# Mutating an antibody Fv against a C_GCAxxG_C_C family protein

The target was a C_GCAxxG_C_C family protein from the Terrabacteria group: MSVQKAKDNYLGKNKRRLNCAQSILDSFREKFNIDEATFNKFSRFGGGGAPNGVCGAYYAAKYILEKTDPEKSKELDVFFIEAAKSLNCKEIRGLKTLSCLGCVEKASQFINNFCF

The starting binder was an antibody Fv: VH: QVQLTESGPGLVAPSQSLSITCTVSGFELKKSDLHWVRQPPGKGLEWLVVINPNGGTNYNSALKSRLSISKDNSKSQVFLKMNSLQTDDTAMYYCARSSRIGYWGQGTTLTVSS VL: DIELTQSPATLSVTPGDSVSLSCRASQSVADFLHWYQQKSHESPRLLIKYVSSLQSGIPSRFSGSGSGTDFTLSINSVETEDFGMYFCQQVQSRTLTFGGGTKLEIK

The two are predicted to dock like this:
Amino acid sequence: MSVQKAKDNYLGKNKRRLNCAQSILDSFREKFNIDEATFNKFSRFGGGGAPNGVCGAYYAAKYILEKTDPEKSKELDVFFIEAAKSLNCKEIRGLKTLSCLGCVEKASQFINNFCF
Amino acid sequence: QVQLTESGPGLVAPSQSLSITCTVSGFELKKSDLHWVRQPPGKGLEWLVVINPNGGTNYNSALKSRLSISKDNSKSQVFLKMNSLQTDDTAMYYCARSSRIGYWGQGTTLTVSS
Amino acid sequence: DIELTQSPATLSVTPGDSVSLSCRASQSVADFLHWYQQKSHESPRLLIKYVSSLQSGIPSRFSGSGSGTDFTLSINSVETEDFGMYFCQQVQSRTLTFGGGTKLEIK
């Protein structure tokens, strides 16, 4: 359900539309105790606004995993690059290998797979 | 570097229990998933169980009632117990850190025979 | 549990041939699929994780592709050191499973 919730957050099906970064954080908010201040900071990380221009969905997933399981954080990089062919938001869009919704799906799939 | 070493009894009679130990070095057991996998002679690989950093476990569905895993982070050891052994439990038993490159132990042979 | 079916069970080839090994899952495993090599009397060796990520030290003649339920391991120009068993493994579910293996042998 967390993967579908993240996708629905991005599509605006959960009362308001969230950017790709907040879509991830909101879906895992309860499990990882994400406070309101942190959630609000991620409003600026959509659309290539994350540090070094990386994908916002990836950035949010990385944030969650670096705090709880640094070893799995390294595995996220491998998984996400294989799916999207890059970590860079602009490059992913240019390659058209994965949509923005697809990036939300892949990032949330990874968290859901390794957090149990 | 990373090392995993299995140790066990070698030969056990049917209906008895198996207890084998995986001793690790070169990484922090408390931060890693550790798996047990077995391979009967001339056959494929069968995943048995994983223990997570937080102590959570998942077991092979068919063997769950006979398996138990635990660990001691301070001794860098993981323990596998298997009850009610039968001859078809004869296999090589490996511990592995399957999310990382080449991190399998050498295996320890268990023979279940009268 | 997610069943992985590998085919063929055995491939007999001459060094220099190019080959493809198949792994089919009973349900989607997304990109959570790994490949292992096992030579006689050795522990398994991880070749590829997440479908196509080649591990350090593995020759570039190995490659992986696929997604969802259908996956392929390819070896371009088989070398004598490549003979042995090849297993796929899914890590999508909490109960991990291996395929039954494909034996790559000299013709």
């Amino acid at each position: 359900m967390s993967v579908q919730k993240a996708k629905d957050n991005y599509l605006g099906k959960n009362k308001r539309r969230l950017n790709c970064a907040q879509s991830i954080l909101d879906s895992f908010r309860e499990k990882f105790n994400i406070d309101e201040a942190t959630f609000n900071k991620f409003s600026r990380f959509g659309g290539g606004g994350a540090p070094n221009g990386v994908c916002g969905a990836y950035y949010a997933a990385k944030y969650i995993l670096e705090k709880t399981d640094p070893e799995k954080s390294k595995e996220l990089d491998v998984f996400f690059i294989e799916a999207a062919k890059s970590l860079n938001c602009k490059e992913i869009r240019g390659l058209k290998t994965l949509s923005c919704l697809g990036c939300v799906e892949k990032a949330s799939q990874f968290i859901n797979n390794f957090c149990f | 570097q990373v090392q995993l070493t299995e140790s066990g009894p070698g030969l056990v009679a049917p209906s008895q229990s198996l207890s084998i130990t995986c001793t690790v070095s070169g990484f922090e057991l408390k931060k890693s998933d550790l798996h047990w996998v077995r391979q009967p002679p001339g056959k494929g690989l069968e995943w048995l169980v994983v223990i997570n950093p937080n102590g959570g476990t998942n077991y092979n569905s068919a063997l769950k009632s006979r398996l138990s895993i635990s660990k001691d982070n301070s001794k860098s050891q993981v323990f596998l117990k298997m009850n009610s052994l039968q001859t078809d439990d004869t296999a090589m038993y490996y511990c592995a850190r399957s999310s990382r490159i080449g991190y399998w132990g050498q295996g320890t042979t268990l023979t279940v025979s009268s | 549990d997610i069943e992985l079916t590998q085919s063929p069970a055995t491939l007999s080839v001459t060094p220099g041939d190019s080959v493809s090994l198949s792994c089919r899952a009973s349900q989607s495993v997304a990109d959570f699929l790994h490949w292992y090599q096992q030579k006689s009397h050795e522990s398994p060796r991880l070749l590829i994780k997440y479908v196509s990520s080649l591990q350090s030290g593995i020759p570039s003649r190995f490659s992986g592709s696929g997604s969802g339920t259908d996956f392929t391991l390819s070896i371009n120009s088989v070398e004598t050191e490549d003979f042995g068993m090849y297993f796929c493994q899914q890590v999508q579910s909490r109960t991990l499973t291996f395929g039954g293996g494909t034996k790559l042998e000299i013709k």

Binder residues carry the prefix H: (heavy chain) or L: (light chain), and unprefixed residues belong to the target. Numbering is sequential along each chain. All structures and binding changes were computed, not measured.

The site was largely helical. On its charged side, Glu71 met H:Ser32 and H:Arg97, Lys72 paired with H:Asp33, and Glu75 met L:Lys49 and L:Tyr50. A hydrophobic patch of Val78, Phe79 and Phe110 lay under L:Tyr50 and L:Phe32, while CDR-L3 reached Asn113 and the terminal Phe116. Each mutant was compared with the reference, the best design so far, beginning with this Fv.

## Lysine in place of H:Arg100, glutamine in place of L:Asp31

This mutant was predicted to be an equivalent binder and was not kept. Glutamine traded a salt bridge to Lys106 for a hydrogen bond and packed against Glu82 as well as Phe79. H:Arg100 had only grazed Glu71 and Glu75, and the lysine lay near the similarly charged Lys74.

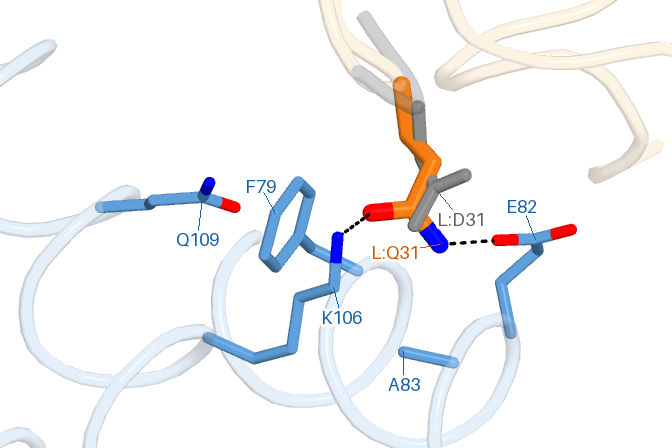
Glutamine (orange) in place of L:Asp31 (gray), with target residues (blue) including Phe79, Glu82 and Lys106. Only one of the repeated predictions is pictured each time, with dashes for its possible hydrogen bonds; the text goes by what most predictions agree on, which may be fewer bonds.

## Valine in place of H:Asn52, serine in place of L:Tyr50

Introducing these mutations was predicted to lower binding sharply, and the mutant could not be placed reliably. H:Asn52 had merely brushed Phe116, whereas L:Tyr50 in CDR-L2 had hydrogen-bonded to Glu75 and covered Val78 and Phe79. Serine, too short to do both jobs, was the likelier cause.

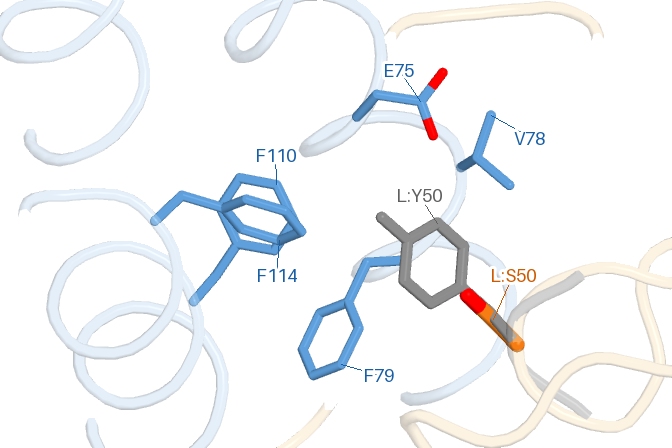
Serine in place of L:Tyr50, overlaid on the reference pose near Glu75, Val78 and Phe79.

## Tyrosine in place of L:Asp31, leucine in place of L:Phe32

The computed verdict on this CDR-L1 pair was greatly worsened binding, with no dependable pose. The mutations removed both the charge that paired with Lys106 and the ring that lay against Phe79, Phe110 and Asn113. Either could have been responsible.

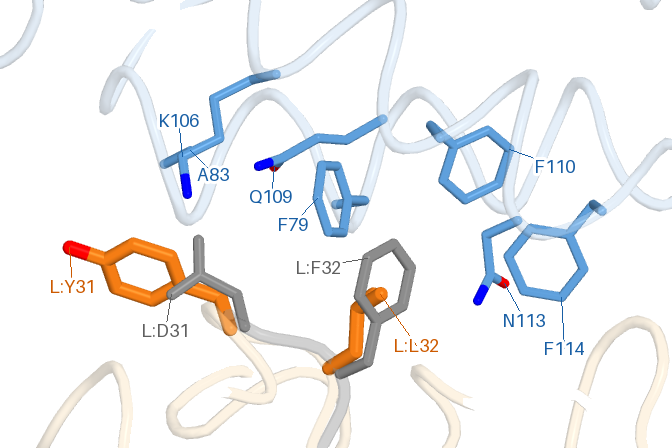
L:Tyr31 and L:Leu32 in place of aspartate and phenylalanine, overlaid on the reference pose near Phe79, Lys106 and Phe110.

## Leucine in place of H:Gly56, arginine in place of H:Asn58

When the binder took on these CDR-H2 mutations, the predicted result was an improvement in binding. Neither original residue had touched the target consistently, nor did the new leucine. H:Arg58, however, packed against Phe116. Arginine's flat, cationic group suits an aromatic ring, which may explain the gain, although it was not tested alone. This mutant became the reference.

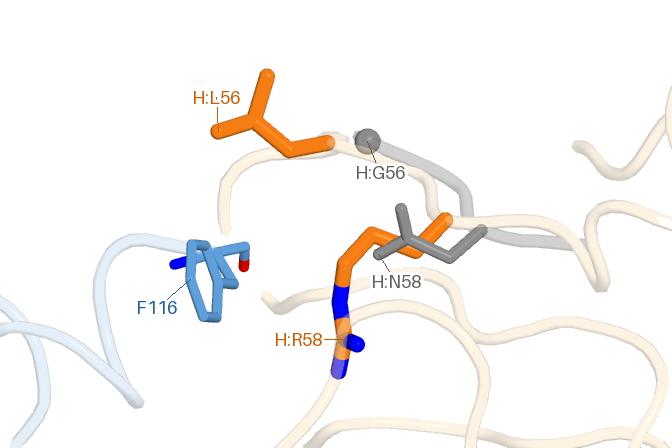
Leucine in place of H:Gly56 and arginine in place of H:Asn58, with Phe116.

## Asparagine in place of H:Ser98, leucine in place of L:Tyr50

Predicted affinity was greatly diminished versus the reference, and no credible complex emerged. H:Ser98 had made no lasting contact, while L:Tyr50 had engaged Glu75, Val78, Phe79 and Phe110. Leucine lacks the ring and hydroxyl, suggesting that hydrophobicity alone was insufficient here.

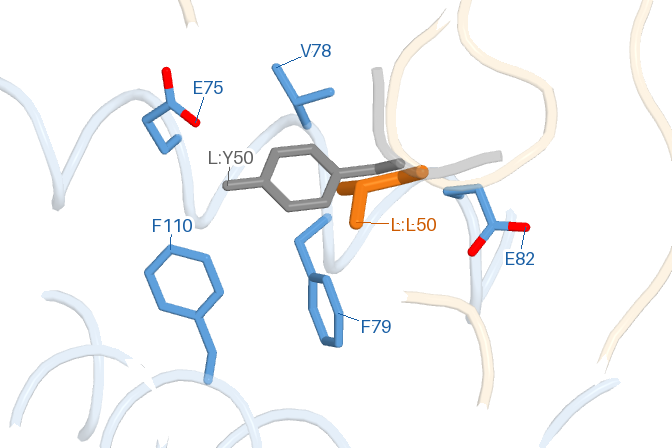
Leucine in place of L:Tyr50, overlaid on the reference pose near Glu75, Phe79 and Phe110.

## Leucine in place of L:Asp31, glycine in place of L:Arg94

This mutant was expected to bind much as the reference did and was set aside. Leucine gave up the Lys106 salt bridge but removed a negative charge beside Glu82 and packed against Phe79, Glu82 and Ala83. L:Arg94 had only skimmed Phe116. The glycine formed a backbone hydrogen bond with Asn113, while L:Gln92 lost its own. Gains and losses may have cancelled.

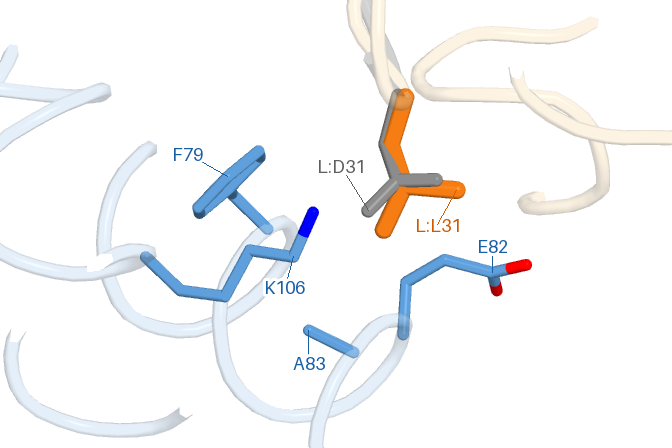
Leucine in place of L:Asp31, with Phe79, Glu82, Ala83 and Lys106.

## Proline in place of H:Arg58, methionine in place of L:Phe32

The prediction was a severely impaired binder of uncertain orientation. Proline removed the arginine lying against Phe116 and may have distorted the backbone. Flexible methionine was probably a poor substitute for the ring that had met Phe79, Gln109, Phe110 and Asn113.

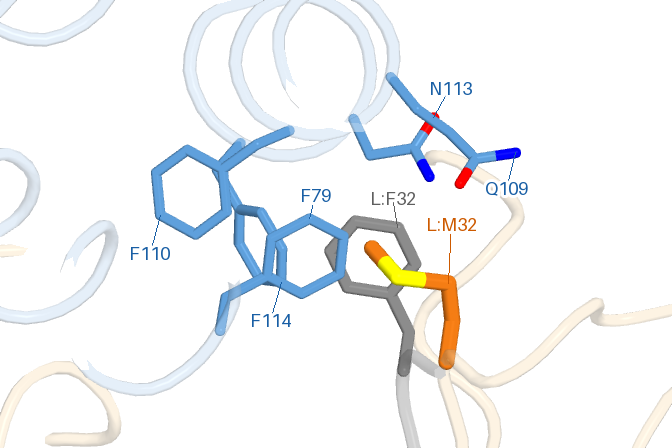
Methionine in place of L:Phe32, with Phe79, Gln109, Phe110 and Asn113.

## Tyrosine in place of L:Lys49, aspartate in place of L:Arg94

Introducing this pair lowered modelled binding steeply and left no trustworthy pose. The framework residue L:Lys49 had formed a salt bridge with Glu75, which tyrosine could not reproduce. Glycine had been tolerated at L:94, so the lost bridge or the added acid seemed likelier causes than the missing arginine.

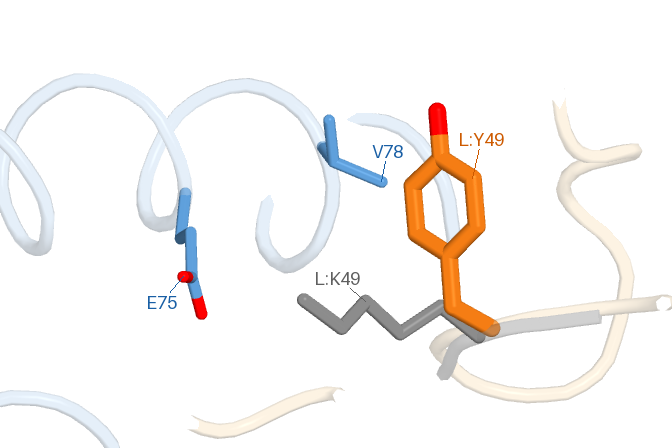
Tyrosine in place of L:Lys49, with Glu75 and Val78.

## Tyrosine in place of H:Arg58, leucine in place of L:Phe32

The predicted verdict was much worsened binding, again without a reliable complex. Replacing L:Phe32 had now accompanied a large loss alongside different partner mutations, suggesting that the surface around Phe79 and Phe110 needed its flat ring. Removing the arginine from Phe116 may also have contributed.

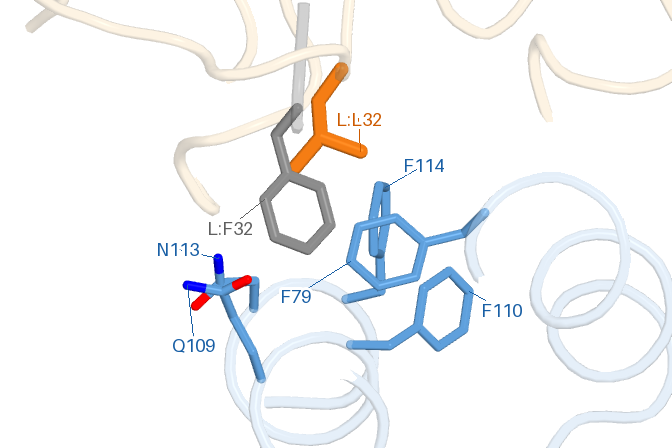
Leucine in place of L:Phe32, with Phe79, Gln109, Phe110 and Asn113.

## Proline in place of H:Asp33, isoleucine in place of L:Tyr50

With these mutations, the expected result was a large loss of binding, and the pose was unresolved. Proline in CDR-H1 could not keep the salt bridge to Lys72, nor isoleucine the hydrogen bond to Glu75. The outcome matched the earlier L:Tyr50 mutants, but either mutation might have sufficed.

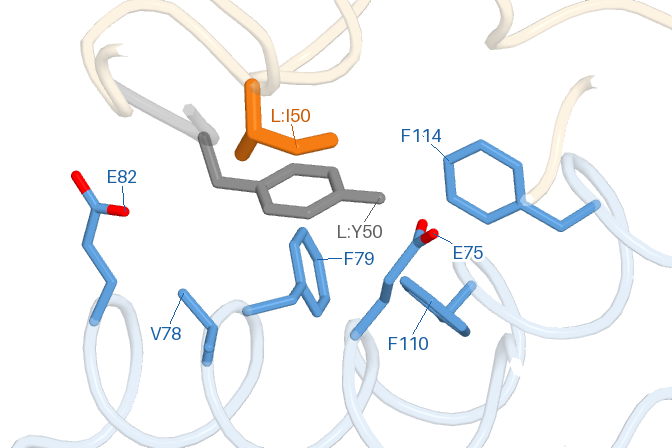
Isoleucine in place of L:Tyr50, with Glu75, Val78, Phe79 and Phe110.

## Tyrosine in place of H:Lys31, glutamine in place of L:Val91

Computed affinity was diminished versus the reference. H:Lys31 had lightly touched Asp69 and Glu71, and the tyrosine packed against Pro70. L:Val91 had made a backbone hydrogen bond to Asn113, and the glutamine packed against Phe114. H:Ser99 and L:Ser52 also gained interactions, so the contacts did not explain the decline.

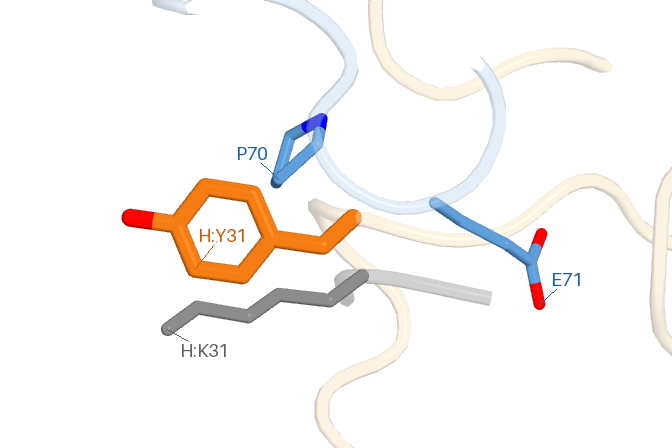
Tyrosine in place of H:Lys31, with Pro70 and Glu71.

## Leucine in place of L:Asp31, alanine in place of L:Ser53

This mutant was predicted to bind more avidly than the reference, which it replaced. Leucine again exchanged the Lys106 salt bridge and a likely repulsion from Glu82 for packing against Phe79, Glu82 and Ala83, and L:Ser52 gained a hydrogen bond to Glu82. The alanine, like the serine, hardly reached the target.

The same leucine had brought no net gain alongside glycine at L:94. Either that glycine had offset a benefit, or the alanine helped in a way its contacts did not show.

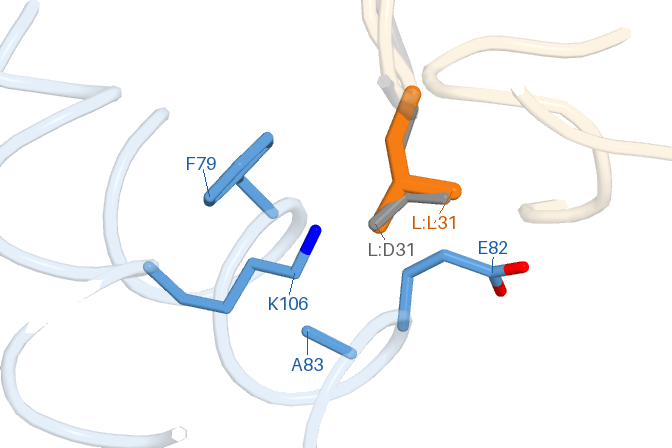
Leucine in place of L:Asp31, with Phe79, Glu82, Ala83 and Lys106.

## Serine in place of H:Lys31, leucine in place of H:Arg100

The prediction was an equivalent binder, so the reference stood. Serine remained at the fringe of Asp69 and Glu71. Leucine packed against Glu75 and Phe114 as the arginine had, suggesting that this CDR-H3 position did not require a charge.

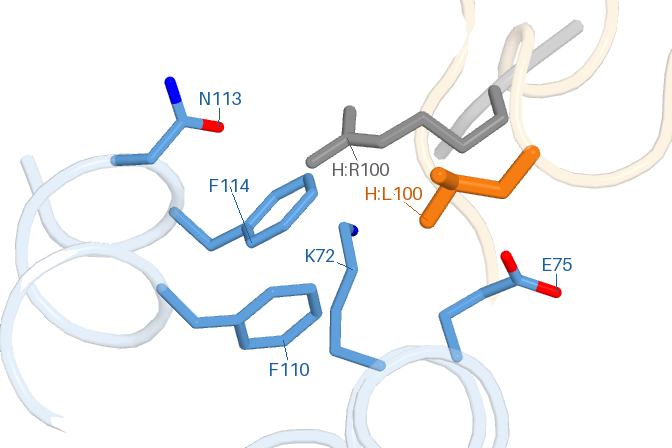
Leucine in place of H:Arg100, with Lys72, Glu75 and Phe114.

## Histidine in place of H:Arg97, tyrosine in place of H:Ser99

Introducing these CDR-H3 mutations left predicted binding intact, and neither was kept. Histidine reduced the Glu71 salt bridge to a hydrogen bond. Tyrosine packed against Lys72, Glu75 and Phe114, where serine had only grazed Glu75. The added packing may have compensated for weaker charge pairing.

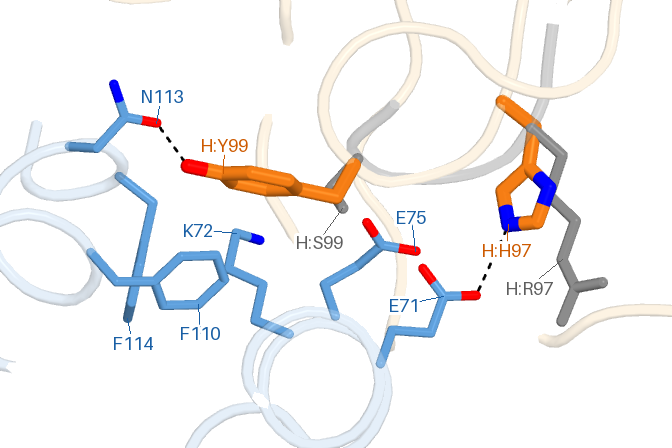
Histidine in place of H:Arg97 and tyrosine in place of H:Ser99, with Glu71, Lys72, Glu75 and Phe114.

## Glutamate in place of H:Ser32, aspartate in place of L:Phe32

The modelled verdict was drastically worsened binding, with no convincing pose. H:Ser32 had hydrogen-bonded to Glu71, which a glutamate would probably repel. Aspartate would have put a charge where the ring had covered Phe79 and Phe110. Both were plausible causes.

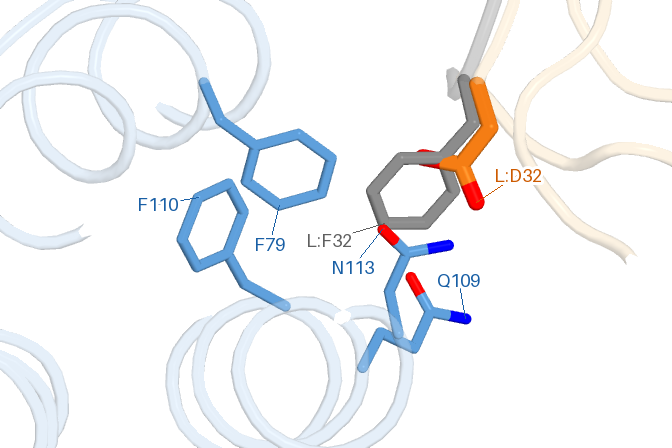
Aspartate in place of L:Phe32, overlaid on the reference pose near Phe79, Phe110 and Asn113.

## Serine in place of H:Lys31, leucine in place of H:Pro53

When the binder took on this pair, predicted binding improved, and the mutant became the reference. The contacts offered little explanation: serine stayed marginal to Asp69 and Glu71, and leucine packed against Asp69 as proline had. The serine had already appeared in a neutral mutant, which pointed tentatively to the leucine, perhaps through a less constrained CDR-H2 backbone.

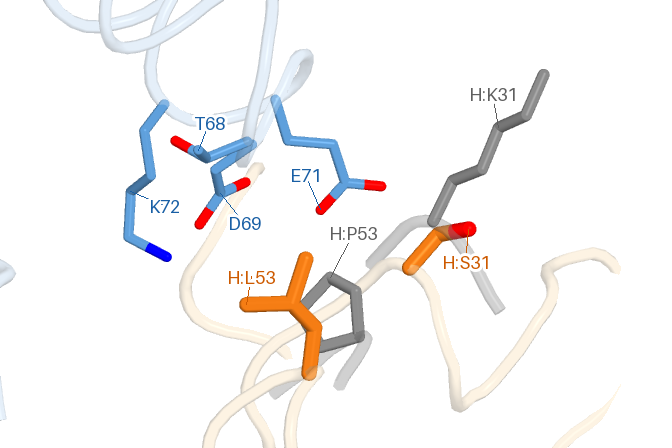
Serine in place of H:Lys31 and leucine in place of H:Pro53, with Thr68, Asp69, Glu71 and Lys72.

## Serine in place of H:Lys30, threonine in place of H:Arg100

Predicted affinity was retained, and the reference was unchanged. Neither residue at H:30 engaged the target steadily. Threonine packed against Glu75, whereas the arginine had only brushed Lys74. Shifts elsewhere appeared to balance: for example, H:Asn52 gained a hydrogen bond to the backbone of Phe116 as H:Arg58 lost one to that of Cys115.

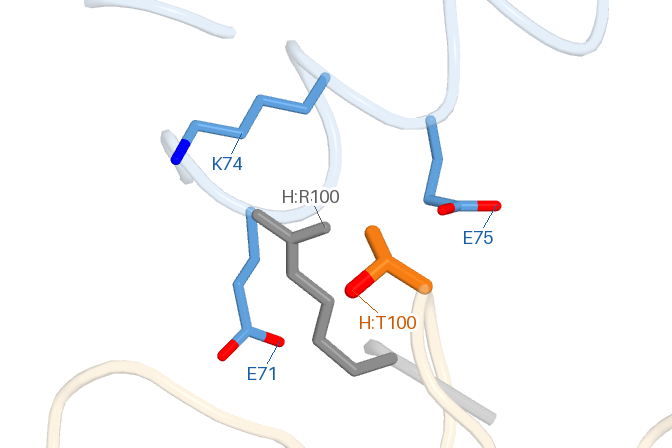
Threonine in place of H:Arg100, with Glu71, Lys74 and Glu75.

## The resulting design

The best design carried H:Ser31, H:Leu53, H:Leu56, H:Arg58, L:Leu31 and L:Ala53. It was predicted to bind far better than the starting Fv, with a confidently modelled interface.

Its sequence was: VH: QVQLTESGPGLVAPSQSLSITCTVSGFELKSSDLHWVRQPPGKGLEWLVVINLNGLTRYNSALKSRLSISKDNSKSQVFLKMNSLQTDDTAMYYCARSSRIGYWGQGTTLTVSS VL: DIELTQSPATLSVTPGDSVSLSCRASQSVALFLHWYQQKSHESPRLLIKYVSALQSGIPSRFSGSGSGTDFTLSINSVETEDFGMYFCQQVQSRTLTFGGGTKLEIK

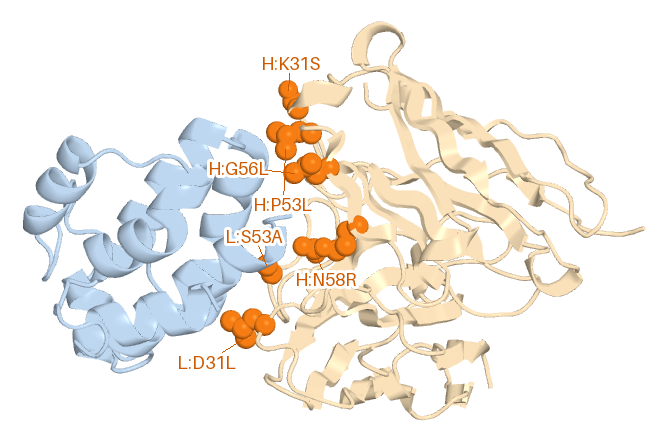
The final complex, with the target pale blue, the binder pale orange and the mutated side chains as orange spheres.

## What this target wants from a binder

The predictions favored phenylalanine at L:32 and tyrosine at L:50 over the patch around Phe79 and Phe110, with the tyrosine also bonding to Glu75. Around these rings they favored complementary polar groups: L:Lys49 for Glu75, H:Asp33 for Lys72, and hydrogen-bond donors at H:32 and H:97 for Glu71. L:Ser52 bonded to Glu82, and the backbone of L:Val91 to Asn113.

The predicted gains came at the rim, always from paired mutations. The favored design placed leucine at L:31 against Phe79, Glu82 and Ala83, leucine at H:53 against Asp69, and H:Arg58 with H:Val50, H:Asn52 and H:Leu56 around Phe116. H:100 accepted varied side chains.

The changes to avoid were non-aromatic residues at L:32 or L:50 and, less certainly, removing the charged partners of Lys72 and Glu75 or adding an acid beside Glu71. Extra contacts alone did not ensure better predicted binding.